Researcher: The target is peptidyl-tRNA hydrolase from Microsporidia, with this sequence: MAFVQYILLRDDLNFSRGALVAQACHSSVCSIEKYRGHPDTIEYLRDLKSMAKIVLKIGEKDVKETESYLVAKGIDHTVWIESPENIPTCISLRPYSRDQIPEVVEYFRRFRLFA

The starting antibody Fv, numbered sequentially along each chain (H: heavy, L: light), is: VH: DVQLQESGPSLVKPSQTLSLTCSVTGDSISNNYWSWIRKFPGNRLEYMGYVSDYGSTDYNPSLKSRISITRDTSKNQYYLDLNSVTTEDTATYYCANIKLDYWGQGTLVTVSA VL: DIVLTQSPATLSVTPGNSVSLSCRASQSILSSLHWYQQKSHESPRLLIKFAKILESGIPSRFSGSGSGTDFTLSINSVETEDFGMYFCQQNEKLPLTFGGGTKLEIK

Co-folded model of the target and the binder:
Amino acid sequence: MAFVQYILLRDDLNFSRGALVAQACHSSVCSIEKYRGHPDTIEYLRDLKSMAKIVLKIGEKDVKETESYLVAKGIDHTVWIESPENIPTCISLRPYSRDQIPEVVEYFRRFRLFA
Amino acid sequence: DVQLQESGPSLVKPSQTLSLTCSVTGDSISNNYWSWIRKFPGNRLEYMGYVSDYGSTDYNPSLKSRISITRDTSKNQYYLDLNSVTTEDTATYYCANIKLDYWGQGTLVTVSA
Amino acid sequence: DIVLTQSPATLSVTPGNSVSLSCRASQSILSSLHWYQQKSHESPRLLIKFAKILESGIPSRFSGSGSGTDFTLSINSVETEDFGMYFCQQNEKLPLTFGGGTKLEIK
């Protein structure tokens, strides 16, 4: 029912806590901006106090497979590439209702919450 | 308002490289994933691959290492290179977004000696 | 690769009658099945997405059903502009694959 933004953040980088948080912020903002015209994004942003996010751990070995899955399924996302390292650090979706994407929600159960 | 248009040669000799251009208007190519699809004589359609909004690629294993998809964001174009063609590569080639809801008009490429 | 098998290869129909086109997947693709129409000298046109969802601008005489491995495109009261090729396409996994097509022609 409610819209949520899924964020898959690398948990295997030698980044400071602040740098990792910045990666999630970069990716989240890019997904919102890239899909700002989408009705779901507009609705998600209508109540700025209720911008729910789910942040999951992802390792280097899973990034390409996950991107390929999202591409195949037509799921709107961004991959953040960090400079100067030129590596993917974060995958984020645009806002979705979990009811719209039950197969993706099930697929993401392979990843643990970022704790 | 997104439009895609294929361009390139209509005839290519065996063993040469087939090179096509897709010109995109109405949107920036940095805002989407873009693909190439081909249709063989006999109406068989084949997904060839994509290039992402950041330049990453994925290719159909059936094309092995013969395929390259690249882009030029300053020209708002992306490209197909298919190496070492044979007569079996004769097809109508389409550019499309990855969701396959916007397609170019298609361009027939014949591979013949 | 996921193989999509369409049947029949050709379907002859008198305008006004209804038809059903079949697409079968070699493994479950859940609801990740889409239907396209292609007329001579035109690009494919998306009709149905995710097995059942009618694309904007497509007449309501088109409908889709099925899940898993067996899918059907139905056309109620075929009109003369409906003749042409119909393809199914899956996006459960890469590479994306298409069925071999069904030609809908006038009887």

Modeller: Every structure and binding outcome here is a computed prediction, not a measurement.

Researcher: The first mutant changes H:asparagine 31 to aspartate, H:lysine 99 to leucine and L:glutamate 92 to phenylalanine. Does that sacrifice binding strength?

Modeller: Yes, predicted strength falls sharply, and no reliable pose emerges. In the parent sequence, H:Lys99 in CDR-H3 forms a salt bridge with target Asp76, L:Glu92 in CDR-L3 forms one with target Lys73, and H:Asn31 only grazes target Lys34. Hydrophobic replacements cannot pair with those charges, which may explain the loss, but no single change can be blamed.

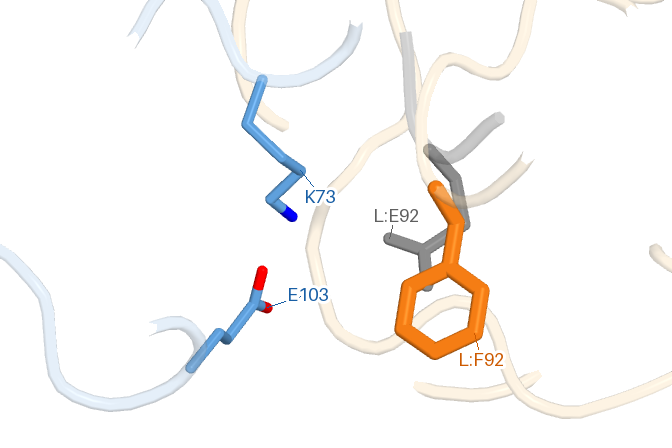
L:glutamate 92 to phenylalanine is shown near target Lys73 and Glu103, with the old side chain gray, the new one orange and the target's residues blue. Here and below, any dashes link polar atoms that lie close in one sampled model; the description keeps to bonds found in a majority of the models.

Researcher: If we change H:isoleucine 98 to valine, do we lose affinity?

Modeller: No, we are predicted to gain it. Both side chains rest against target Val71 from CDR-H3, and H:Tyr33 now also packs against target Glu67. Valine is one carbon smaller, so it may let nearby residues settle closer while keeping the hydrophobic contact. This mutant becomes the parent sequence.

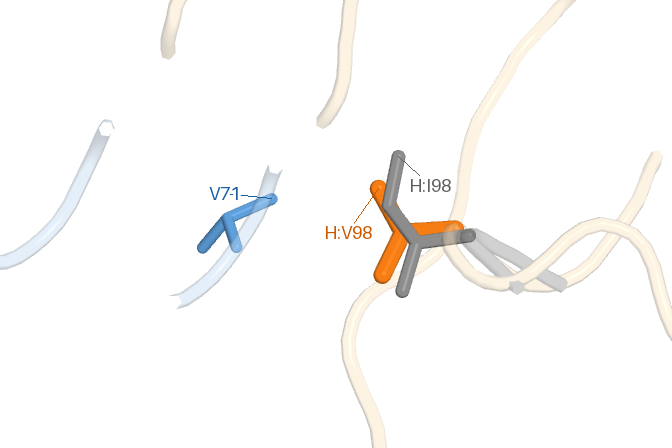
H:isoleucine 98 to valine is shown with target Val71.

Researcher: Would changing L:leucine 30 to isoleucine strengthen the binder's grip?

Modeller: No, modelled binding stays roughly where it was. Either isomer lies against target Glu103 from CDR-L1, so the branching seems to matter little. The parent sequence keeps leucine.

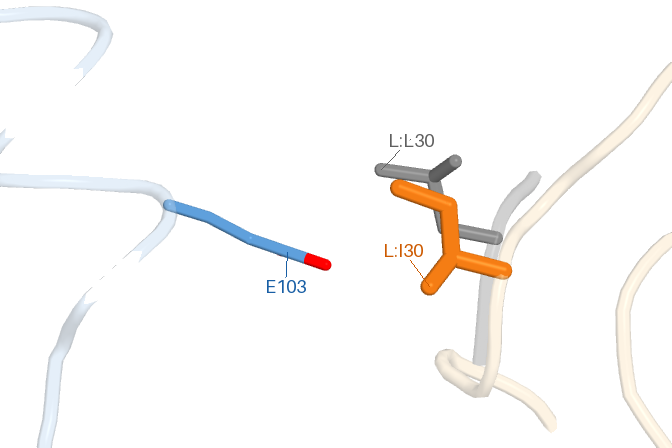
L:leucine 30 to isoleucine is shown with target Glu103.

Researcher: Assuming a mutant changing H:tyrosine 54 to phenylalanine were built, would it beat the parent sequence?

Modeller: Probably not; it is predicted to fall short. The CDR-H2 ring still packs against target Glu67, Val79 and Ile81, but without the hydroxyl it cannot hydrogen bond to Glu67. H:Ser56 also switches its hydrogen bond from target Lys64 to Glu67. That apparently fails to compensate, suggesting that position 54 benefits from a polar group. Tyrosine stays.

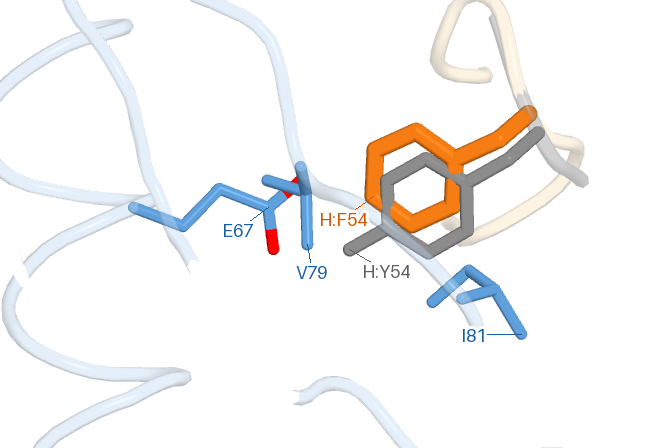
H:tyrosine 54 to phenylalanine is shown with target Glu67, Val79 and Ile81.

Researcher: True or false: changing H:serine 56 to aspartate strengthens binding.

Modeller: False; computed binding is essentially unchanged. The hydrogen bond from this CDR-H2 position to target Lys64 becomes a salt bridge. However, the new negative charge sits close to target Glu67, and H:Tyr33 stops packing against that glutamate. Attraction and repulsion plausibly cancel, and serine stays.

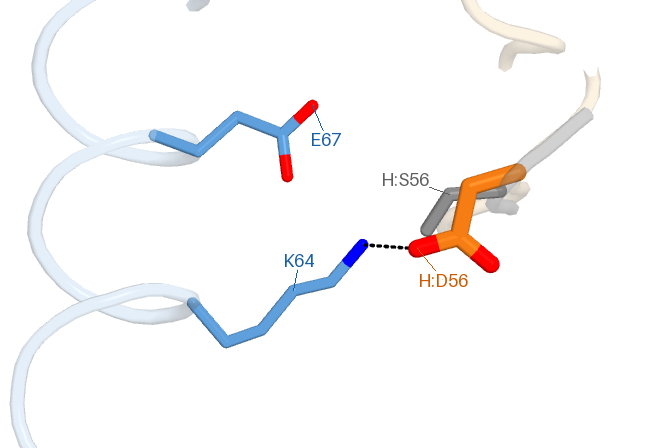
H:serine 56 to aspartate is shown with target Lys64 and Glu67.

Researcher: How would binding shift if we changed H:lysine 99 to asparagine?

Modeller: It is predicted to weaken greatly, with no dependable pose. Lysine lies against Gly74 and pairs with Asp76 in a target loop, whereas asparagine is shorter and neutral. Leucine here was also part of a mutant that fared badly, so a long, positive side chain seems important. We keep lysine.

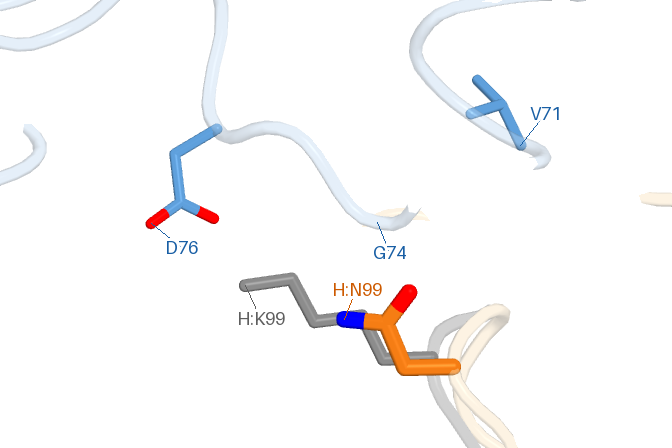
H:lysine 99 to asparagine is shown with target Val71, Gly74 and Asp76.

Researcher: Does changing H:aspartate 53 to asparagine sacrifice binding strength?

Modeller: Yes, a great deal of predicted strength goes. This CDR-H2 aspartate forms a salt bridge with target Lys34, which asparagine hardly reaches. The H:Asn31 backbone picks up a hydrogen bond to Lys34, and H:Ser56 trades target Lys64 for Glu67, but these evidently do not make up the loss. Since the two side chains are so similar in shape, the charge is probably what matters. Aspartate stays.

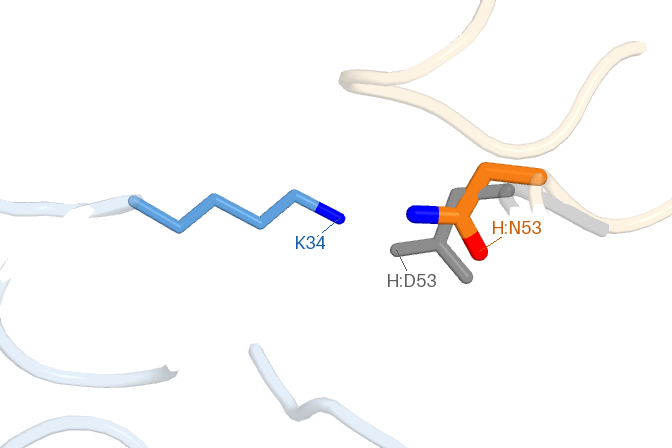
H:aspartate 53 to asparagine is shown with target Lys34.

Researcher: If we change H:tyrosine 50 to leucine, do we lose affinity?

Modeller: Yes, modelled affinity falls steeply. The CDR-H2 tyrosine packs against target Val71, while leucine only brushes it. H:Ser56 and the H:Thr57 backbone lose their hydrogen bonds to target Lys64, and H:Tyr33 loses its packing against target Glu67, although H:Asp53 gains packing against target Lys34. The ring may both fill space and hold its neighbours in position. We keep it.

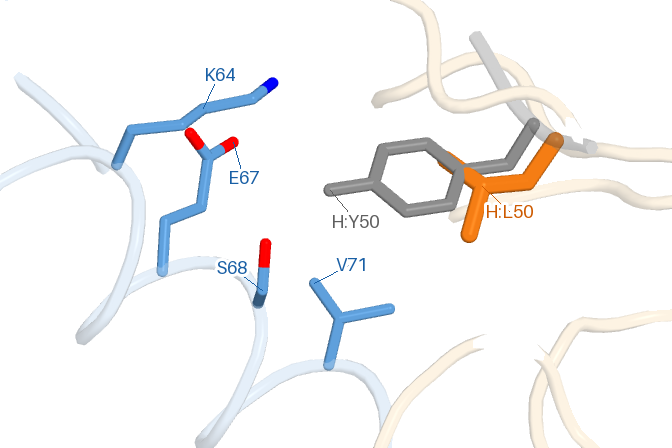
H:tyrosine 50 to leucine is shown with target Lys64, Glu67, Ser68 and Val71.

Researcher: Would changing L:asparagine 91 to aspartate strengthen the grip?

Modeller: No, the predicted grip is far weaker, and the pose becomes uncertain. This CDR-L3 asparagine packs against target Ala72 and hydrogen bonds to its backbone. Aspartate has no side-chain hydrogen to donate, and its negative charge may be repelled by the backbone carbonyls where the target helix ends. The change is dropped.

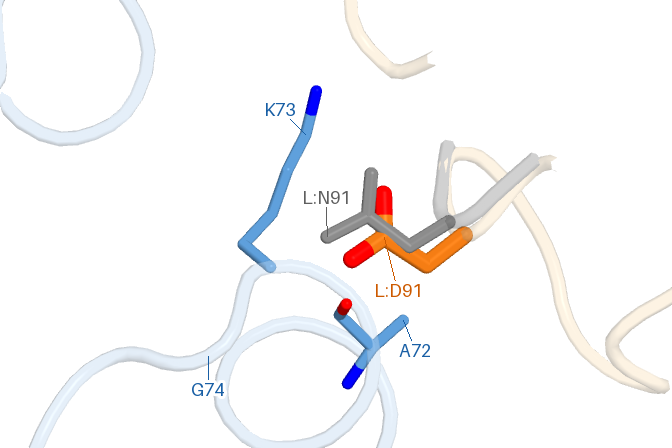
L:asparagine 91 to aspartate is laid onto the parent's pose, with target Ala72, Lys73 and Gly74.

Researcher: Assuming a mutant changing H:aspartate 58 to serine were built, would it beat the parent sequence?

Modeller: Probably not; they come out even in the prediction. The aspartate only skims target Lys64 and Ser68, and serine makes no consistent contact, so there seems little to lose in this pose. Aspartate stays.

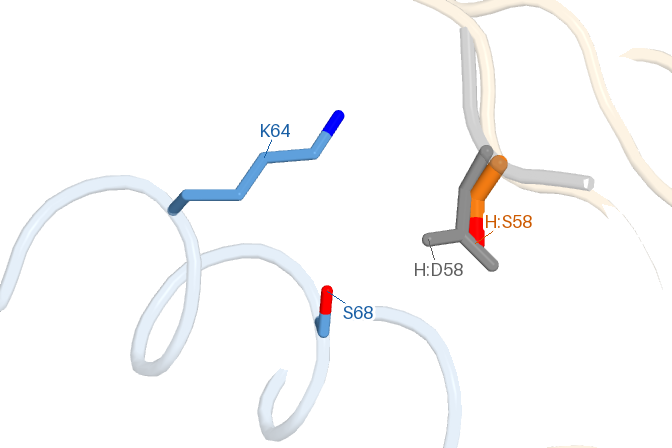
H:aspartate 58 to serine is shown with target Lys64 and Ser68.

Researcher: True or false: changing L:asparagine 91 to lysine strengthens binding.

Modeller: True, predicted binding improves. Lysine gives up the hydrogen bond to the target Ala72 backbone but still packs against that residue, and L:Leu96 now does too. So the asparagine's bond is dispensable, which suggests that aspartate's trouble was its negative charge. The gain may come from closer packing around Ala72. This is the new parent sequence.

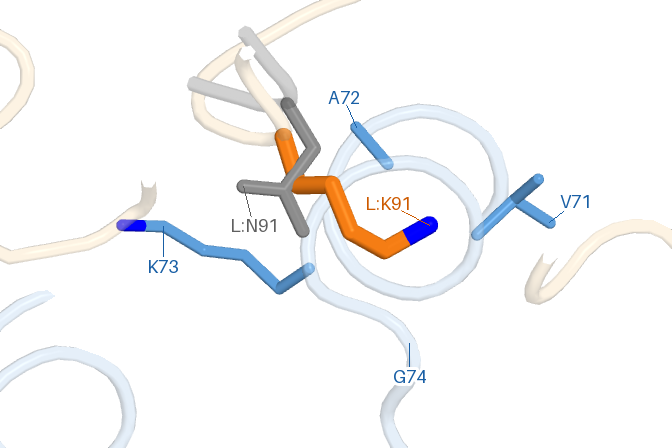
L:asparagine 91 to lysine is shown with target Val71, Ala72, Lys73 and Gly74.

Researcher: How would binding shift if we changed H:asparagine 32 to arginine?

Modeller: By the prediction, it would probably not shift. Neither side chain makes lasting contact with the target from this CDR-H1 position, so the parent sequence stands.

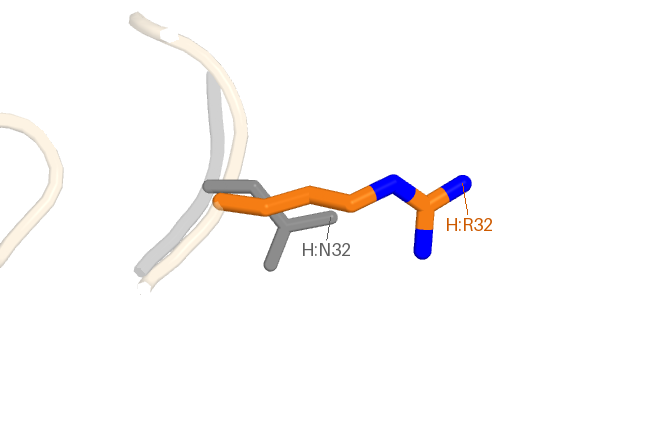
H:asparagine 32 to arginine is shown, with no target residue close enough to draw.

Researcher: Does changing H:serine 30 to threonine sacrifice binding strength?

Modeller: No, computed strength is preserved. Neither residue engages the target consistently, so the extra methyl group in CDR-H1 presumably has nothing to press against. Serine stays.

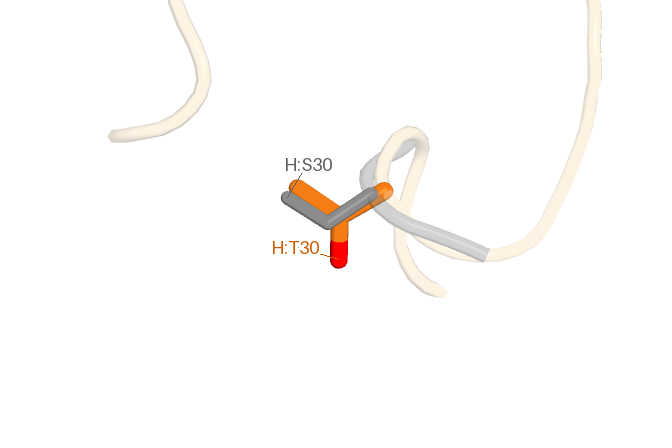
H:serine 30 to threonine is shown, with no target residue close enough to draw.

Researcher: If we change H:tyrosine 33 to arginine, do we lose affinity?

Modeller: No, predicted affinity is kept. The CDR-H1 tyrosine hydrogen bonds to target Glu67 and His77 and packs against both, as well as target Val71. Arginine retains the Val71 and His77 contacts and adds a hydrogen bond to the His77 backbone. It loses Glu67, however, while H:Ser56 and H:Thr57 let go of target Lys64. The exchange appears to balance, and tyrosine stays.

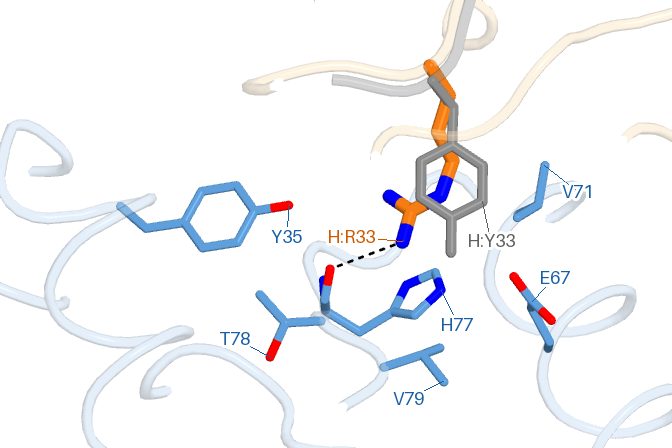
H:tyrosine 33 to arginine is shown with target Tyr35, Glu67, Val71, His77, Thr78 and Val79.

Researcher: Would changing H:asparagine 32 to arginine, H:tyrosine 54 to asparagine and L:lysine 91 to glycine together strengthen the grip?

Modeller: Yes, modelled binding strengthens. H:Arg32 now hydrogen bonds to the target Lys34 backbone and packs against target Tyr35. H:Asn54 gives up the tyrosine's packing and its bond to target Glu67, and instead hydrogen bonds to the backbone of Val79 in a target strand. L:Gly91 exchanges packing against target Ala72 for a backbone-to-backbone hydrogen bond with target Lys73.

Elsewhere, the H:Ser30 backbone bonds to Lys34 and H:Asn31 packs against it. H:Asp58 forms a salt bridge with target Lys64, which H:Ser56 and H:Thr57 release. Arginine 32 made no difference alone, so the smaller residues may allow a shift that brings CDR-H1 into reach, but the credit cannot be divided. All three changes enter the parent sequence.

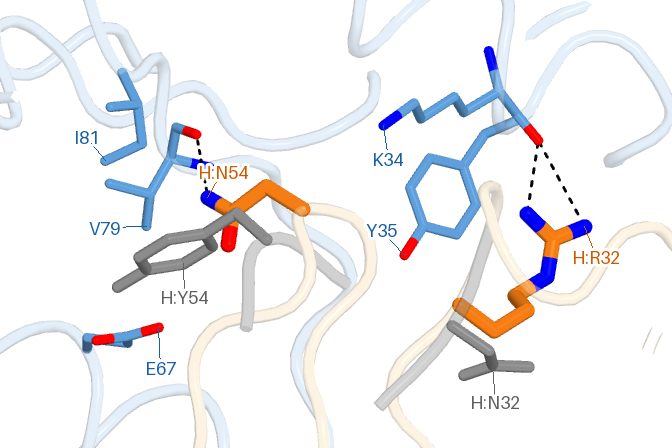
H:tyrosine 54 to asparagine and H:asparagine 32 to arginine are shown with target Lys34, Tyr35, Glu67, Val79 and Ile81.

Researcher: Assuming a mutant changing H:tyrosine 50 to aspartate were built, would it beat the parent sequence?

Modeller: Probably not; it is predicted to fall far short, with no trustworthy pose. A small, charged side chain replaces the ring that covers hydrophobic target Val71. Leucine also did poorly, so the ring's size and shape seem to count, beyond simply being hydrophobic. Tyrosine stays.

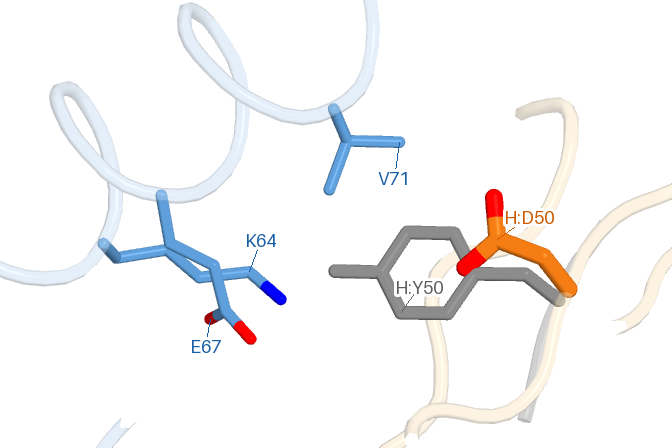
H:tyrosine 50 to aspartate is laid onto the parent's pose, with target Lys64, Glu67 and Val71.

Researcher: True or false: changing H:tyrosine 50 to arginine, H:aspartate 53 to threonine and L:leucine 96 to phenylalanine strengthens binding.

Modeller: False; predicted binding gets much weaker, and no convincing pose is found. The mutant removes the ring against target Val71 and the charge paired with target Lys34, and enlarges the CDR-L3 residue against target Ala72. Earlier results make both heavy-chain changes suspect, but the phenylalanine cannot be judged separately. None is carried forward.

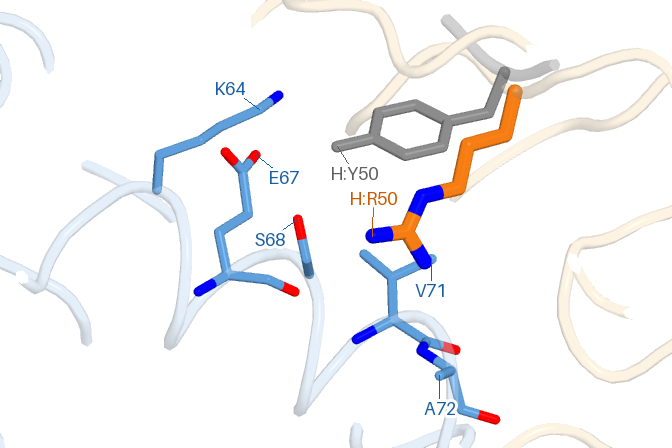
H:tyrosine 50 to arginine is laid onto the parent's pose, with target Lys64, Glu67, Ser68, Val71 and Ala72.

Researcher: Which design comes out best overall?

Modeller: The one carrying H:Arg32, H:Asn54, H:Val98 and L:Gly91. It has a confidently modelled interface and is predicted to bind far better than the starting antibody.

Its sequence is: VH: DVQLQESGPSLVKPSQTLSLTCSVTGDSISNRYWSWIRKFPGNRLEYMGYVSDNGSTDYNPSLKSRISITRDTSKNQYYLDLNSVTTEDTATYYCANVKLDYWGQGTLVTVSA VL: DIVLTQSPATLSVTPGNSVSLSCRASQSILSSLHWYQQKSHESPRLLIKFAKILESGIPSRFSGSGSGTDFTLSINSVETEDFGMYFCQQGEKLPLTFGGGTKLEIK

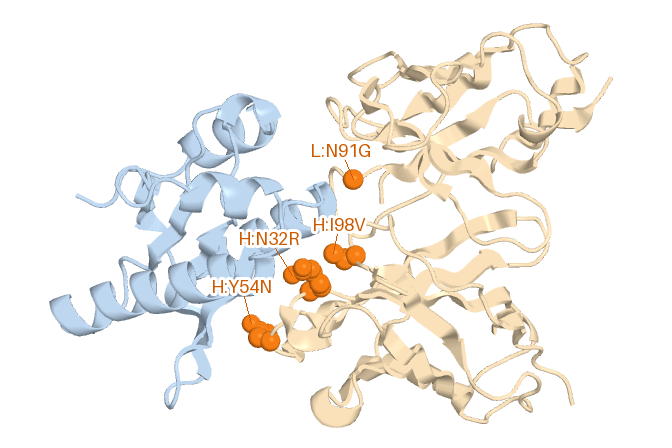
The whole final complex is shown with the target pale blue, the binder pale orange and the side chains that differ from the start as orange spheres.

Researcher: What does this target want from a binder?

Modeller: The predictions favor close hydrophobic packing around target Val71 and Ala72, supplied by the H:Tyr50 ring, a compact H:Val98, L:Leu94 and L:Leu96. Around that, they favor matched charges: positive H:Lys99 for target Asp76 and negative H:Asp53 for target Lys34. L:Glu92 and H:Asp58 also pair with target Lys73 and Lys64, though their individual worth in this design is untested.

At H:33, either tyrosine or arginine can span target Val71 and His77. H:54 seems to prefer a side chain that can hydrogen bond. L:91 accepts lysine, or glycine in combination with H:Arg32 and H:Asn54, a set that reaches the target's backbone.

The predictions argue against replacing the H:50 ring with leucine or a charged residue, neutralizing H:53 or H:99, and putting a negative charge at L:91. They also show no reward for a new salt bridge that brings a like charge close to target Glu67.